Engineer: The target is uridylate kinase, or possibly one domain of it, and the binder is a nanobody.

Target sequence: METVNTAIQPEKTRRRVLLKLSGEVIGGGKLGVDPETVRAIAKQIAAAVTEVEVAIVVGGGNFFRGAELSQSGMDRSRADYMGMLGTVMNCLALQDFLEQAGVETRVQSAITMGQVAEAYIPRRAIRHMEKGRVVIFGAGAGLPYFSTDTVAAQRALEVHADVVLMAKSGVDGVYTADPKKDPTAEKLDVLSYDDALRRDIRVMDQTAMTMCKDNSLSMVVFGMEGEGNVTRAILGETLGTLVTP

Starting nanobody: QVQLQESGGGLVQAGGSLRLSCAASGRTSSINTMGWFRKAPGKEREFVAAITLSTDRTYYADSVKGRFAFSRDNAKNTVYLQMNSLKPEDTAVYYCVASTLRGPPFSPERFVDYWGQGTQVTVSS

The two are predicted to dock like this:
């Protein structure tokens, strides 16, 4: 017996994005949190949140990097957990500056730490965004060996985000070759995941790219340094490189 | 590769209802969002409504919220747009659209992969 699904879907019409911010972005290229950089990012997010639901994944590399600690003899799993804790510190800093900019926020952590963050629960994160709050995801996947790019993709899928926005420092999109080494490198306006894999163009780690491709999740890679670029990316304006399934 | 066939347009009095259909055929496995744009005389093409099939999220232009509603028939690769409480300003050619991307098609030139031929909706006062 063939069944028909004709259910009516009542829905709000706001775009939903997952914004990925590296620890380097939070640190402004320095150790720890750079308050002026974070304040500037928070103001740009604040300018867009009345129009767009925003979730954020934050890296922790501004405090320490798990790979460097592991190369110095530390167990890789412990080094990755230290990185996850660094991400939570960055989440709290970003929350503070967002709240100063008038944006309600919630930090959710994949590692239980109820005094500083709520548990990561996708349905609750969606509810926060529907109420106009920004949700900030810390502690990665709560498991070692996952890249922050893979976590960003996973969180975006779990909260039904429309797109992943990858904010970069020092570059304004994806290029045909490394522009620092090849003066003929050109910025691509659009790139498919298949083309990136075939041409060996490094957008993100292969696990993250495969996850995005297989689940029809696009991303925008854009540079932080342009005037208002975070606001523009959240609002869906054309900038950077659109990477498509 | 993908063909979109609209139906259900026509003439209706203000306050009336119409139901648009859009059936997709061909290589439909990559399609993730289906929706509608409209073009009224003297106006630019504007977004009306869309549904992202993988998430069941629907998106509506402010001008149609509460009056238009999506449904779909997965077995037939068909989406339906129920248009209630129609107004003369809803008069336009309605185009079915499809995309491999998620979400509302704010940038149709980057977002829309396939366009239908259009169906006329005329709402008389």
């Amino acid at each position: 017996m063939e069944t028909v699904n004709t259910a009516i879907q009542p829905e709000k019409t706001r775009r939903r994005v997952l914004l990925k911010l590296s620890g380097e972005v939070i640190g402004g290229g320095k150790l720890g949190v750079d308050p002026e950089t974070v304040r500037a990012i928070a103001k740009q997010i604040a300018a867009a949140v009345t129009e767009v639901e925003v979730a954020i994944v934050v890296g922790g590399g501004n405090f320490f990097r798990g790979a460097e600690l592991s190369q110095s003899g530390m167990d890789r799993s412990r080094a990755d957990y230290m990185g996850m804790l660094g991400t939570v510190m960055n989440c709290l800093a970003l929350q503070d500056f967002l709240e100063q900019a008038g944006v309600e926020t919630r930090v959710q952590s994949a590692i239980t730490m109820g005094q500083v963050a709520e548990a990561y629960i996708p349905r609750r994160a969606i509810r926060h965004m529907e109420k106009g709050r920004v949700v900030i995801f810390g502690a990665g996947a709560g498991l070692p060996y996952f890249s922050t790019d893979t976590v960003a993709a996973q969180r975006a899928l779990e909260v039904h985000a429309d797109v992943v926005l990858m904010a970069k420092s020092g570059v304004d999109g994806v290029y045909t070759a490394d522009p620092k080494k090849d003066p003929t490198a050109e910025k691509l306006d659009v790139l498919s995941y298949d083309d990136a894999l075939r041409r060996d163009i490094r957008v993100m780690d292969q696990t993250a790219m495969t996850m995005c491709k297989d689940n029809s999740l696009s991303m925008v890679v854009f540079g932080m340094e342009g005037e208002g670029n975070v606001t523009r990316a959240i609002l869906g304006e054309t900038l950077g490189t659109l990477v498509t399934p | 590769q993908v063909q979109l066939q609209e139906s259900g347009g026509g003439l209706v009095q203000a306050g009336g209802s119409l139901r648009l259909s859009c059936a997709a055929s061909g290589r439909t496995s990559s399609i993730n969002t289906m929706g509608w744009f409209r073009k009224a005389p003297g106006k630019e093409r504007e977004f009306v409504a869309a549904i992202t099939l993988s998430t069941d999220r629907t998106y509506y232009a402010d001008s149609v919220k509460g009056r238009f509603a999506f449904s779909r028939d997965n077995a037939k690769n068909t989406v339906y747009l129920q248009m209630n409480s129609l107004k003369p300003e809803d008069t336009a050619v309605y185009y079915c659209v499809a995309s491999t991307l998620r979400g509302p098609p704010f940038s149709p030139e980057r977002f829309v992969d396939y366009w239908g031929q259009g169906t006329q909706v005329t709402v008389s006062s």

Where do they meet?

Analyst: Mostly on target loops, around R15, D162, S216 and T238, and on the strand carrying L242. The nanobody mainly uses its CDR2 and CDR3 loops. Numbering is sequential along each chain, not an antibody scheme. The structures and each substitution's effect are inferred from computed predictions, not measured.

Engineer: Trial 1 makes G103S and F106I in CDR3. G103 grazes target D162, and F106 rests against target R15. Is the variant a stronger or weaker binder than the start?

Analyst: Much weaker, as predicted. No reliable pose emerges, so the new contacts are unknown. The loop may need glycine's flexibility, but the two effects can't be separated.

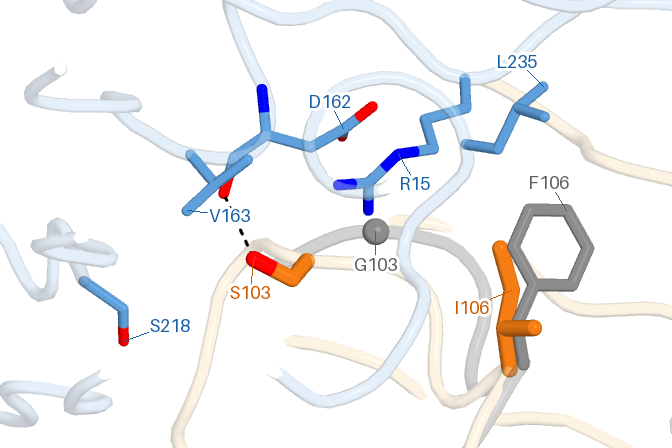
G103S and F106I near target R15 and D162, with old side chains gray, new ones orange and target residues blue. These views use one predicted model apiece and draw its polar contacts as dashes; the text counts only contacts that most of the models share.

Engineer: Trial 2 makes T100P and L101T in CDR3. T100 brushes target S216 and P245, and L101 lies against target T244. Does this improve or worsen predicted binding?

Analyst: It improves it, and both substitutions carry forward. Both new residues lightly touch target S216, T244 and P245. Binder R102 gains packing against target S216 and L217, though it loses a hydrogen bond. Proline may stiffen the loop, and the smaller threonine may let it settle.

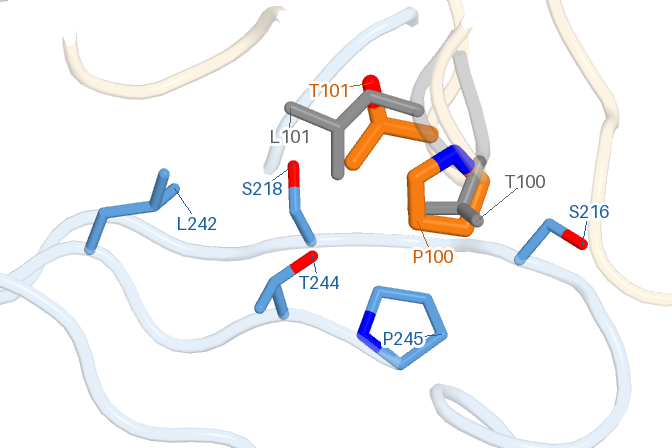
T100P and L101T beside target S216, S218, T244 and P245.

Engineer: Trial 3 pairs T101L with R110K in CDR3. T101 has only light contacts. R110 forms a salt bridge with target D189, hydrogen-bonds to the target backbone at D189, L239 and G240, and leans on V190, T238 and L242. What is the expected outcome?

Analyst: Probably diminished binding against the best design so far. Leucine regains target T244, but lysine only skims target T238 and L242. It keeps the charge but probably can't reproduce arginine's spread of hydrogen bonds. Either substitution could contribute.

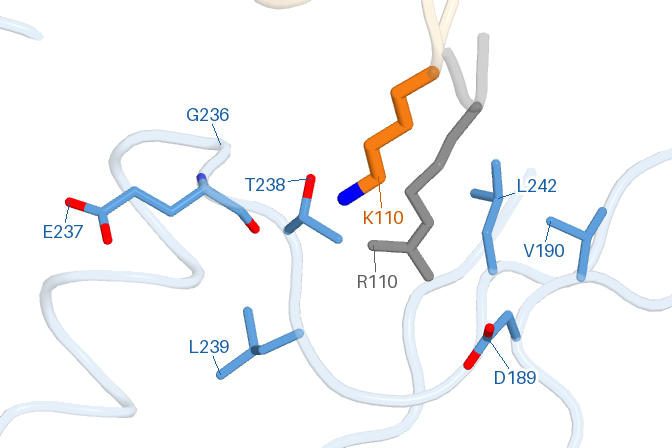
R110K among target D189, T238, L239 and L242.

Engineer: Trial 4 makes F106L and F111Y in CDR3, where the phenylalanines contact target R15 and L242, respectively. Stronger or weaker than the best design so far?

Analyst: Stronger in the prediction, so both are kept. L106 retains target R15 and adds G236, Y111 stays on target L242, and binder T101 settles against target P245. Leucine may fit this spot better than a flat ring, though tyrosine may also contribute.

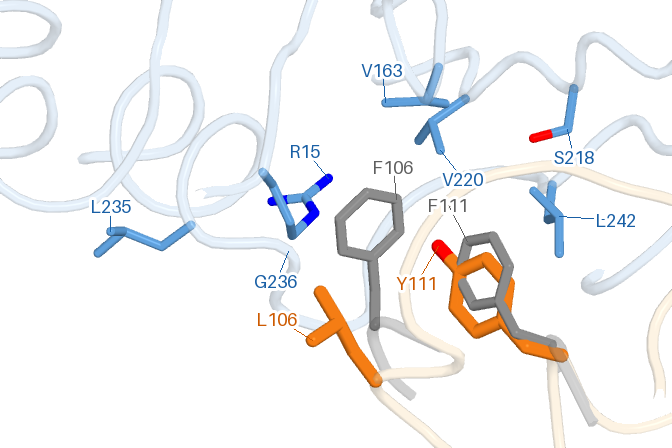
F106L and F111Y with target R15, G236 and L242.

Engineer: Trial 5 combines T55H in CDR2 with R102I in CDR3. T55 contacts target H160. R102 lies along target D162, S216 and L217, hydrogen-bonding to the backbone of N215 and S216. Does binding improve or worsen?

Analyst: It is predicted to worsen sharply, with no dependable placement of the nanobody. Isoleucine's side chain can't donate hydrogen bonds or complement an aspartate, a plausible cause, but the bulkier histidine could matter too.

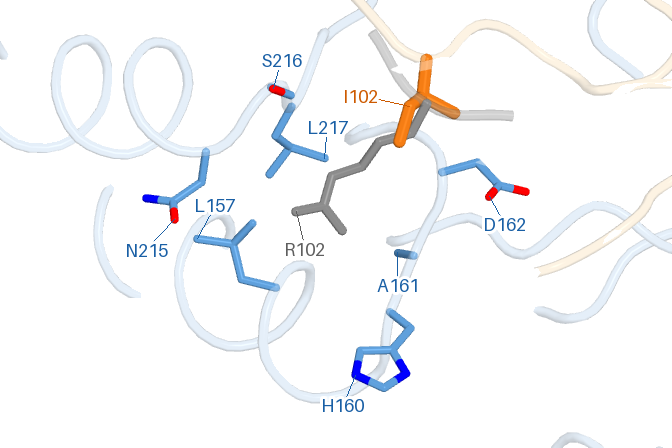
R102I laid onto the earlier design's pose, near target D162, N215, S216 and L217.

Engineer: Trial 6 makes T101L and P104I in CDR3. T101 now hydrogen-bonds to target S218 and the backbone of S216 and S218, besides touching P245. P104 sits against target R15. What should we expect?

Analyst: Probably greatly diminished binding. Leucine contacts target T244 and P245 without those hydrogen bonds. I104 hardly reaches target R15, and binder L106 loses its packing there. Losing both a hydroxyl and proline's rigidity may unsettle the loop.

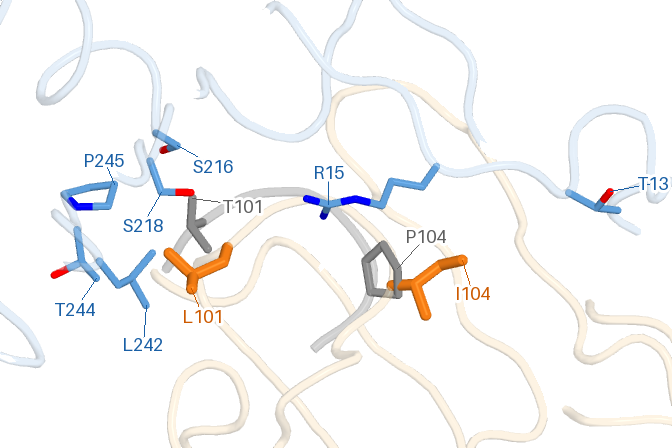
T101L and P104I near target R15, S218, T244 and P245.

Engineer: Trial 7 makes P100T and T101L, restoring the starting residues. P100 brushes target S216, T244 and P245, while T101 bonds to target S216 and S218. Is this a stronger or weaker binder?

Analyst: It is modelled as weaker than the best design so far. T100 has no consistent contact, and L101 trades the hydrogen bonds for target T244. Binder R102 also loses its packing against target S216 and L217, suggesting that this pair helps position its neighbour.

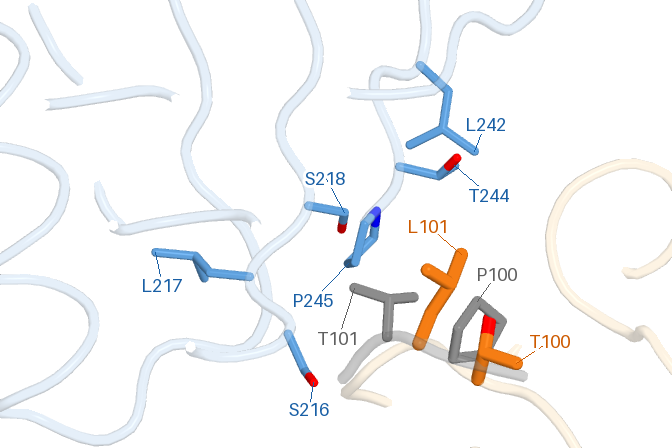
P100T and T101L beside target S216, L217, S218 and T244.

Engineer: Trial 8 makes Y59S in CDR2 and S107A in CDR3. Y59 presses against target R14 and D162 and hydrogen-bonds to D162, while S107 grazes target T238. Does that improve or worsen binding?

Analyst: It worsens predicted binding greatly, leaving no trustworthy pose. Serine keeps a hydroxyl but lacks tyrosine's reach and ring, which may explain it, although S107A isn't excluded.

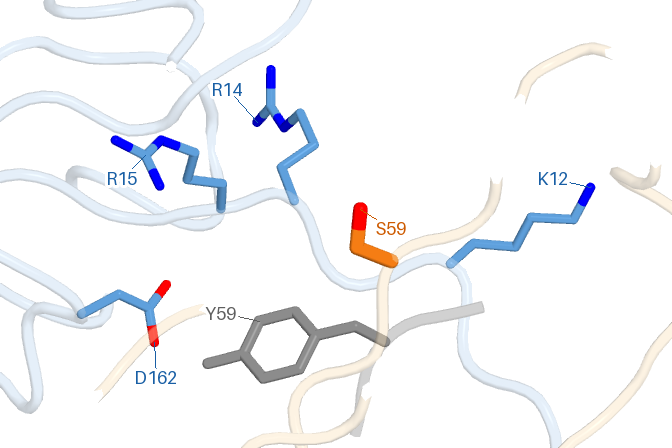
Y59S with target R14, R15 and D162.

Engineer: Trial 9 makes Y59A and S107H, again replacing the tyrosine on target R14 and D162 and the serine near target T238. What is the expected outcome?

Analyst: Probably much diminished binding. A59 only brushes target T13. H107 hydrogen-bonds to target T238 and the G236 backbone and contacts E237, but binder L106 loses target R15 and G236. The new bonds apparently can't offset the lost tyrosine, or histidine's bulk displaces the loop.

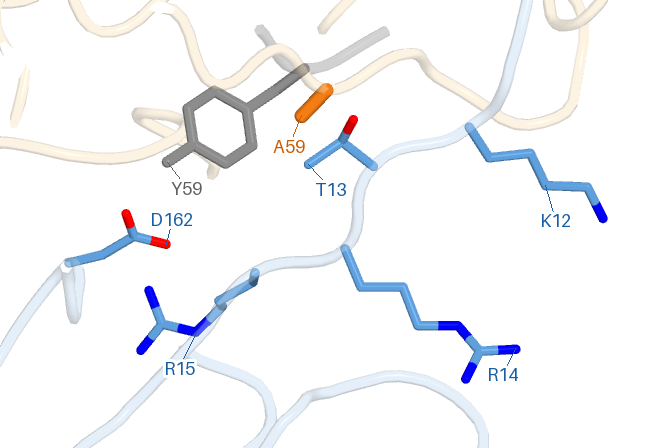
Y59A near target T13, R14 and D162.

Engineer: Trial 10 pairs T101L with L106I. T101 bonds to target S216 and S218, and L106 contacts target R15 and G236. Stronger or weaker than the best design so far?

Analyst: Weaker, by prediction. L101 again meets target T244 without the hydrogen bonds, and I106 just skims target R15 and L235. A hydroxyl seems to suit the target's serines better than a hydrocarbon does, though both positions lose contacts.

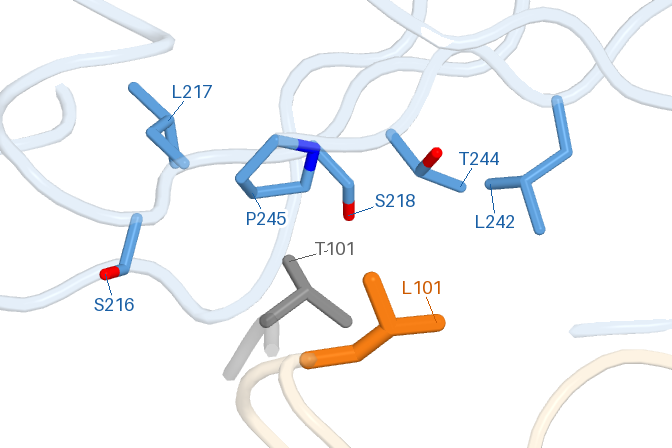
T101L beside target S216, S218 and T244.

Engineer: Trial 11 makes T101S and G103V, replacing that same hydrogen-bonding threonine and the glycine grazing target D162. Does binding improve or worsen?

Analyst: It is computed to worsen greatly, with no reliable pose to inspect. Serine retains a hydroxyl, so I suspect valine crowds or strains the loop. That would fit G103S, but neither glycine substitution appears alone.

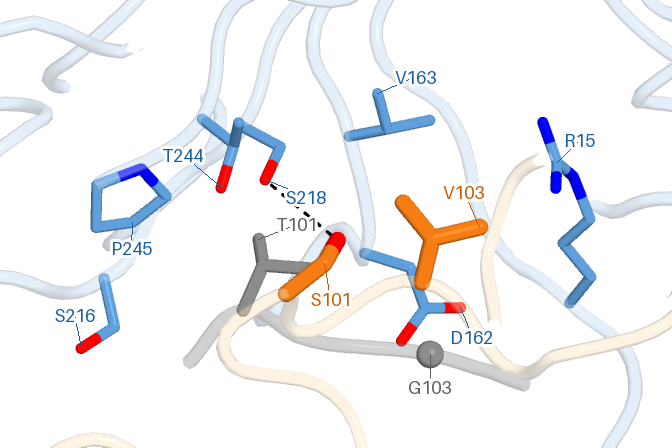
T101S and G103V near target D162, S216 and S218.

Engineer: Trial 12 combines P100T and L106I. P100 lightly touches target S216, T244 and P245, and L106 rests on target R15 and G236. What is expected?

Analyst: Probably unchanged binding, so the best design so far stays. Both new residues keep those contacts, suggesting some tolerance at these positions. That points toward T101L as the liability in trials 7 and 10.

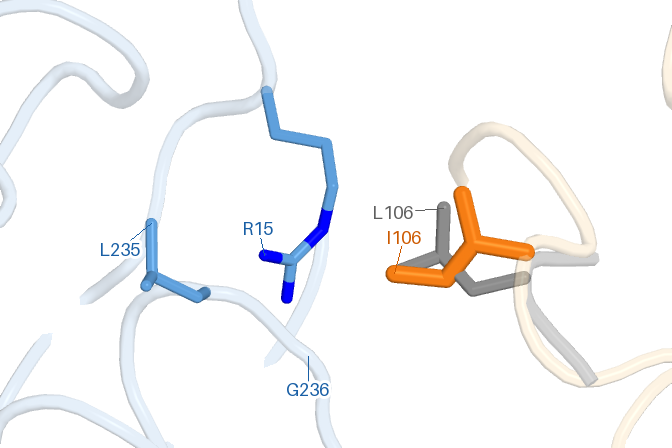
L106I with target R15, L235 and G236.

Engineer: Trial 13 makes S107I and Y111H. S107 skims target T238, and Y111 lies against target L242. Is the variant stronger or weaker?

Analyst: Far weaker in the prediction. I107 presses on target T238 and H111 keeps target L242, while binder L106 and R110 lose packing against target G236 and T238, respectively. Bulk at 107 may disturb its neighbours, and histidine is less hydrophobic than tyrosine, but the contacts don't fully explain so large a drop.

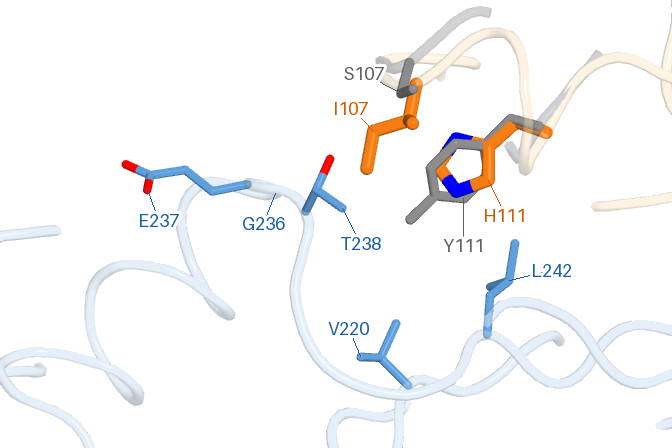
S107I and Y111H near target G236, T238 and L242.

Engineer: Trial 14 makes N32S in CDR1 and R110Q. N32 contacts target S216. R110 bonds to the target backbone at D189, L239 and G240 and leans on T238 and L242. Does this improve or worsen binding?

Analyst: It worsens predicted binding. S32 scarcely reaches target S216, and Q110 contacts target V190 and L242 without the backbone bonds. As with lysine, losing arginine's guanidinium group is a likely cause, though N32S may contribute.

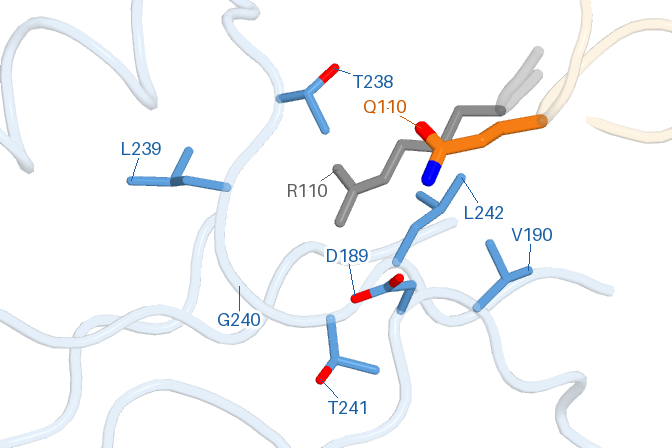
R110Q among target D189, V190, G240 and L242.

Engineer: Which design is best overall?

Analyst: The one from trial 4, carrying T100P, L101T, F106L and F111Y. It is predicted to bind far better than the start, with moderate confidence in its interface.

Final sequence: QVQLQESGGGLVQAGGSLRLSCAASGRTSSINTMGWFRKAPGKEREFVAAITLSTDRTYYADSVKGRFAFSRDNAKNTVYLQMNSLKPEDTAVYYCVASPTRGPPLSPERYVDYWGQGTQVTVSS

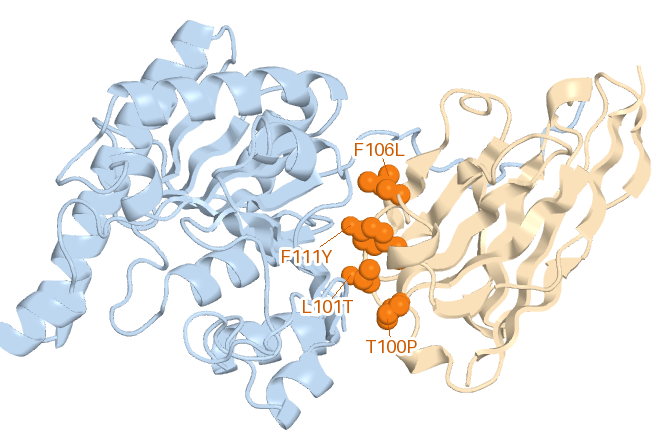
The whole final complex, with the target pale blue, the binder pale orange and side chains that differ from the start as orange spheres.

Engineer: So what does this target want from a binder?

Analyst: The predictions favor hydrogen-bond donors that reach its loops. On the binder, that means tyrosine at 59 for target D162, threonine at 101 for target S216 and S218, and arginines at 102 and 110 for the target backbone. Around these, they favor hydrophobic packing: binder P104 and leucine, or perhaps isoleucine, at 106 against target R15, and tyrosine at 111 against target L242. Binder position 100 appears to accept proline or threonine.

They also favor keeping glycine at 103, and avoiding leucine at 101, bulk at 107, small residues at 59 and replacement of either arginine. Because the substitutions all come in pairs, each single-position preference remains an inference.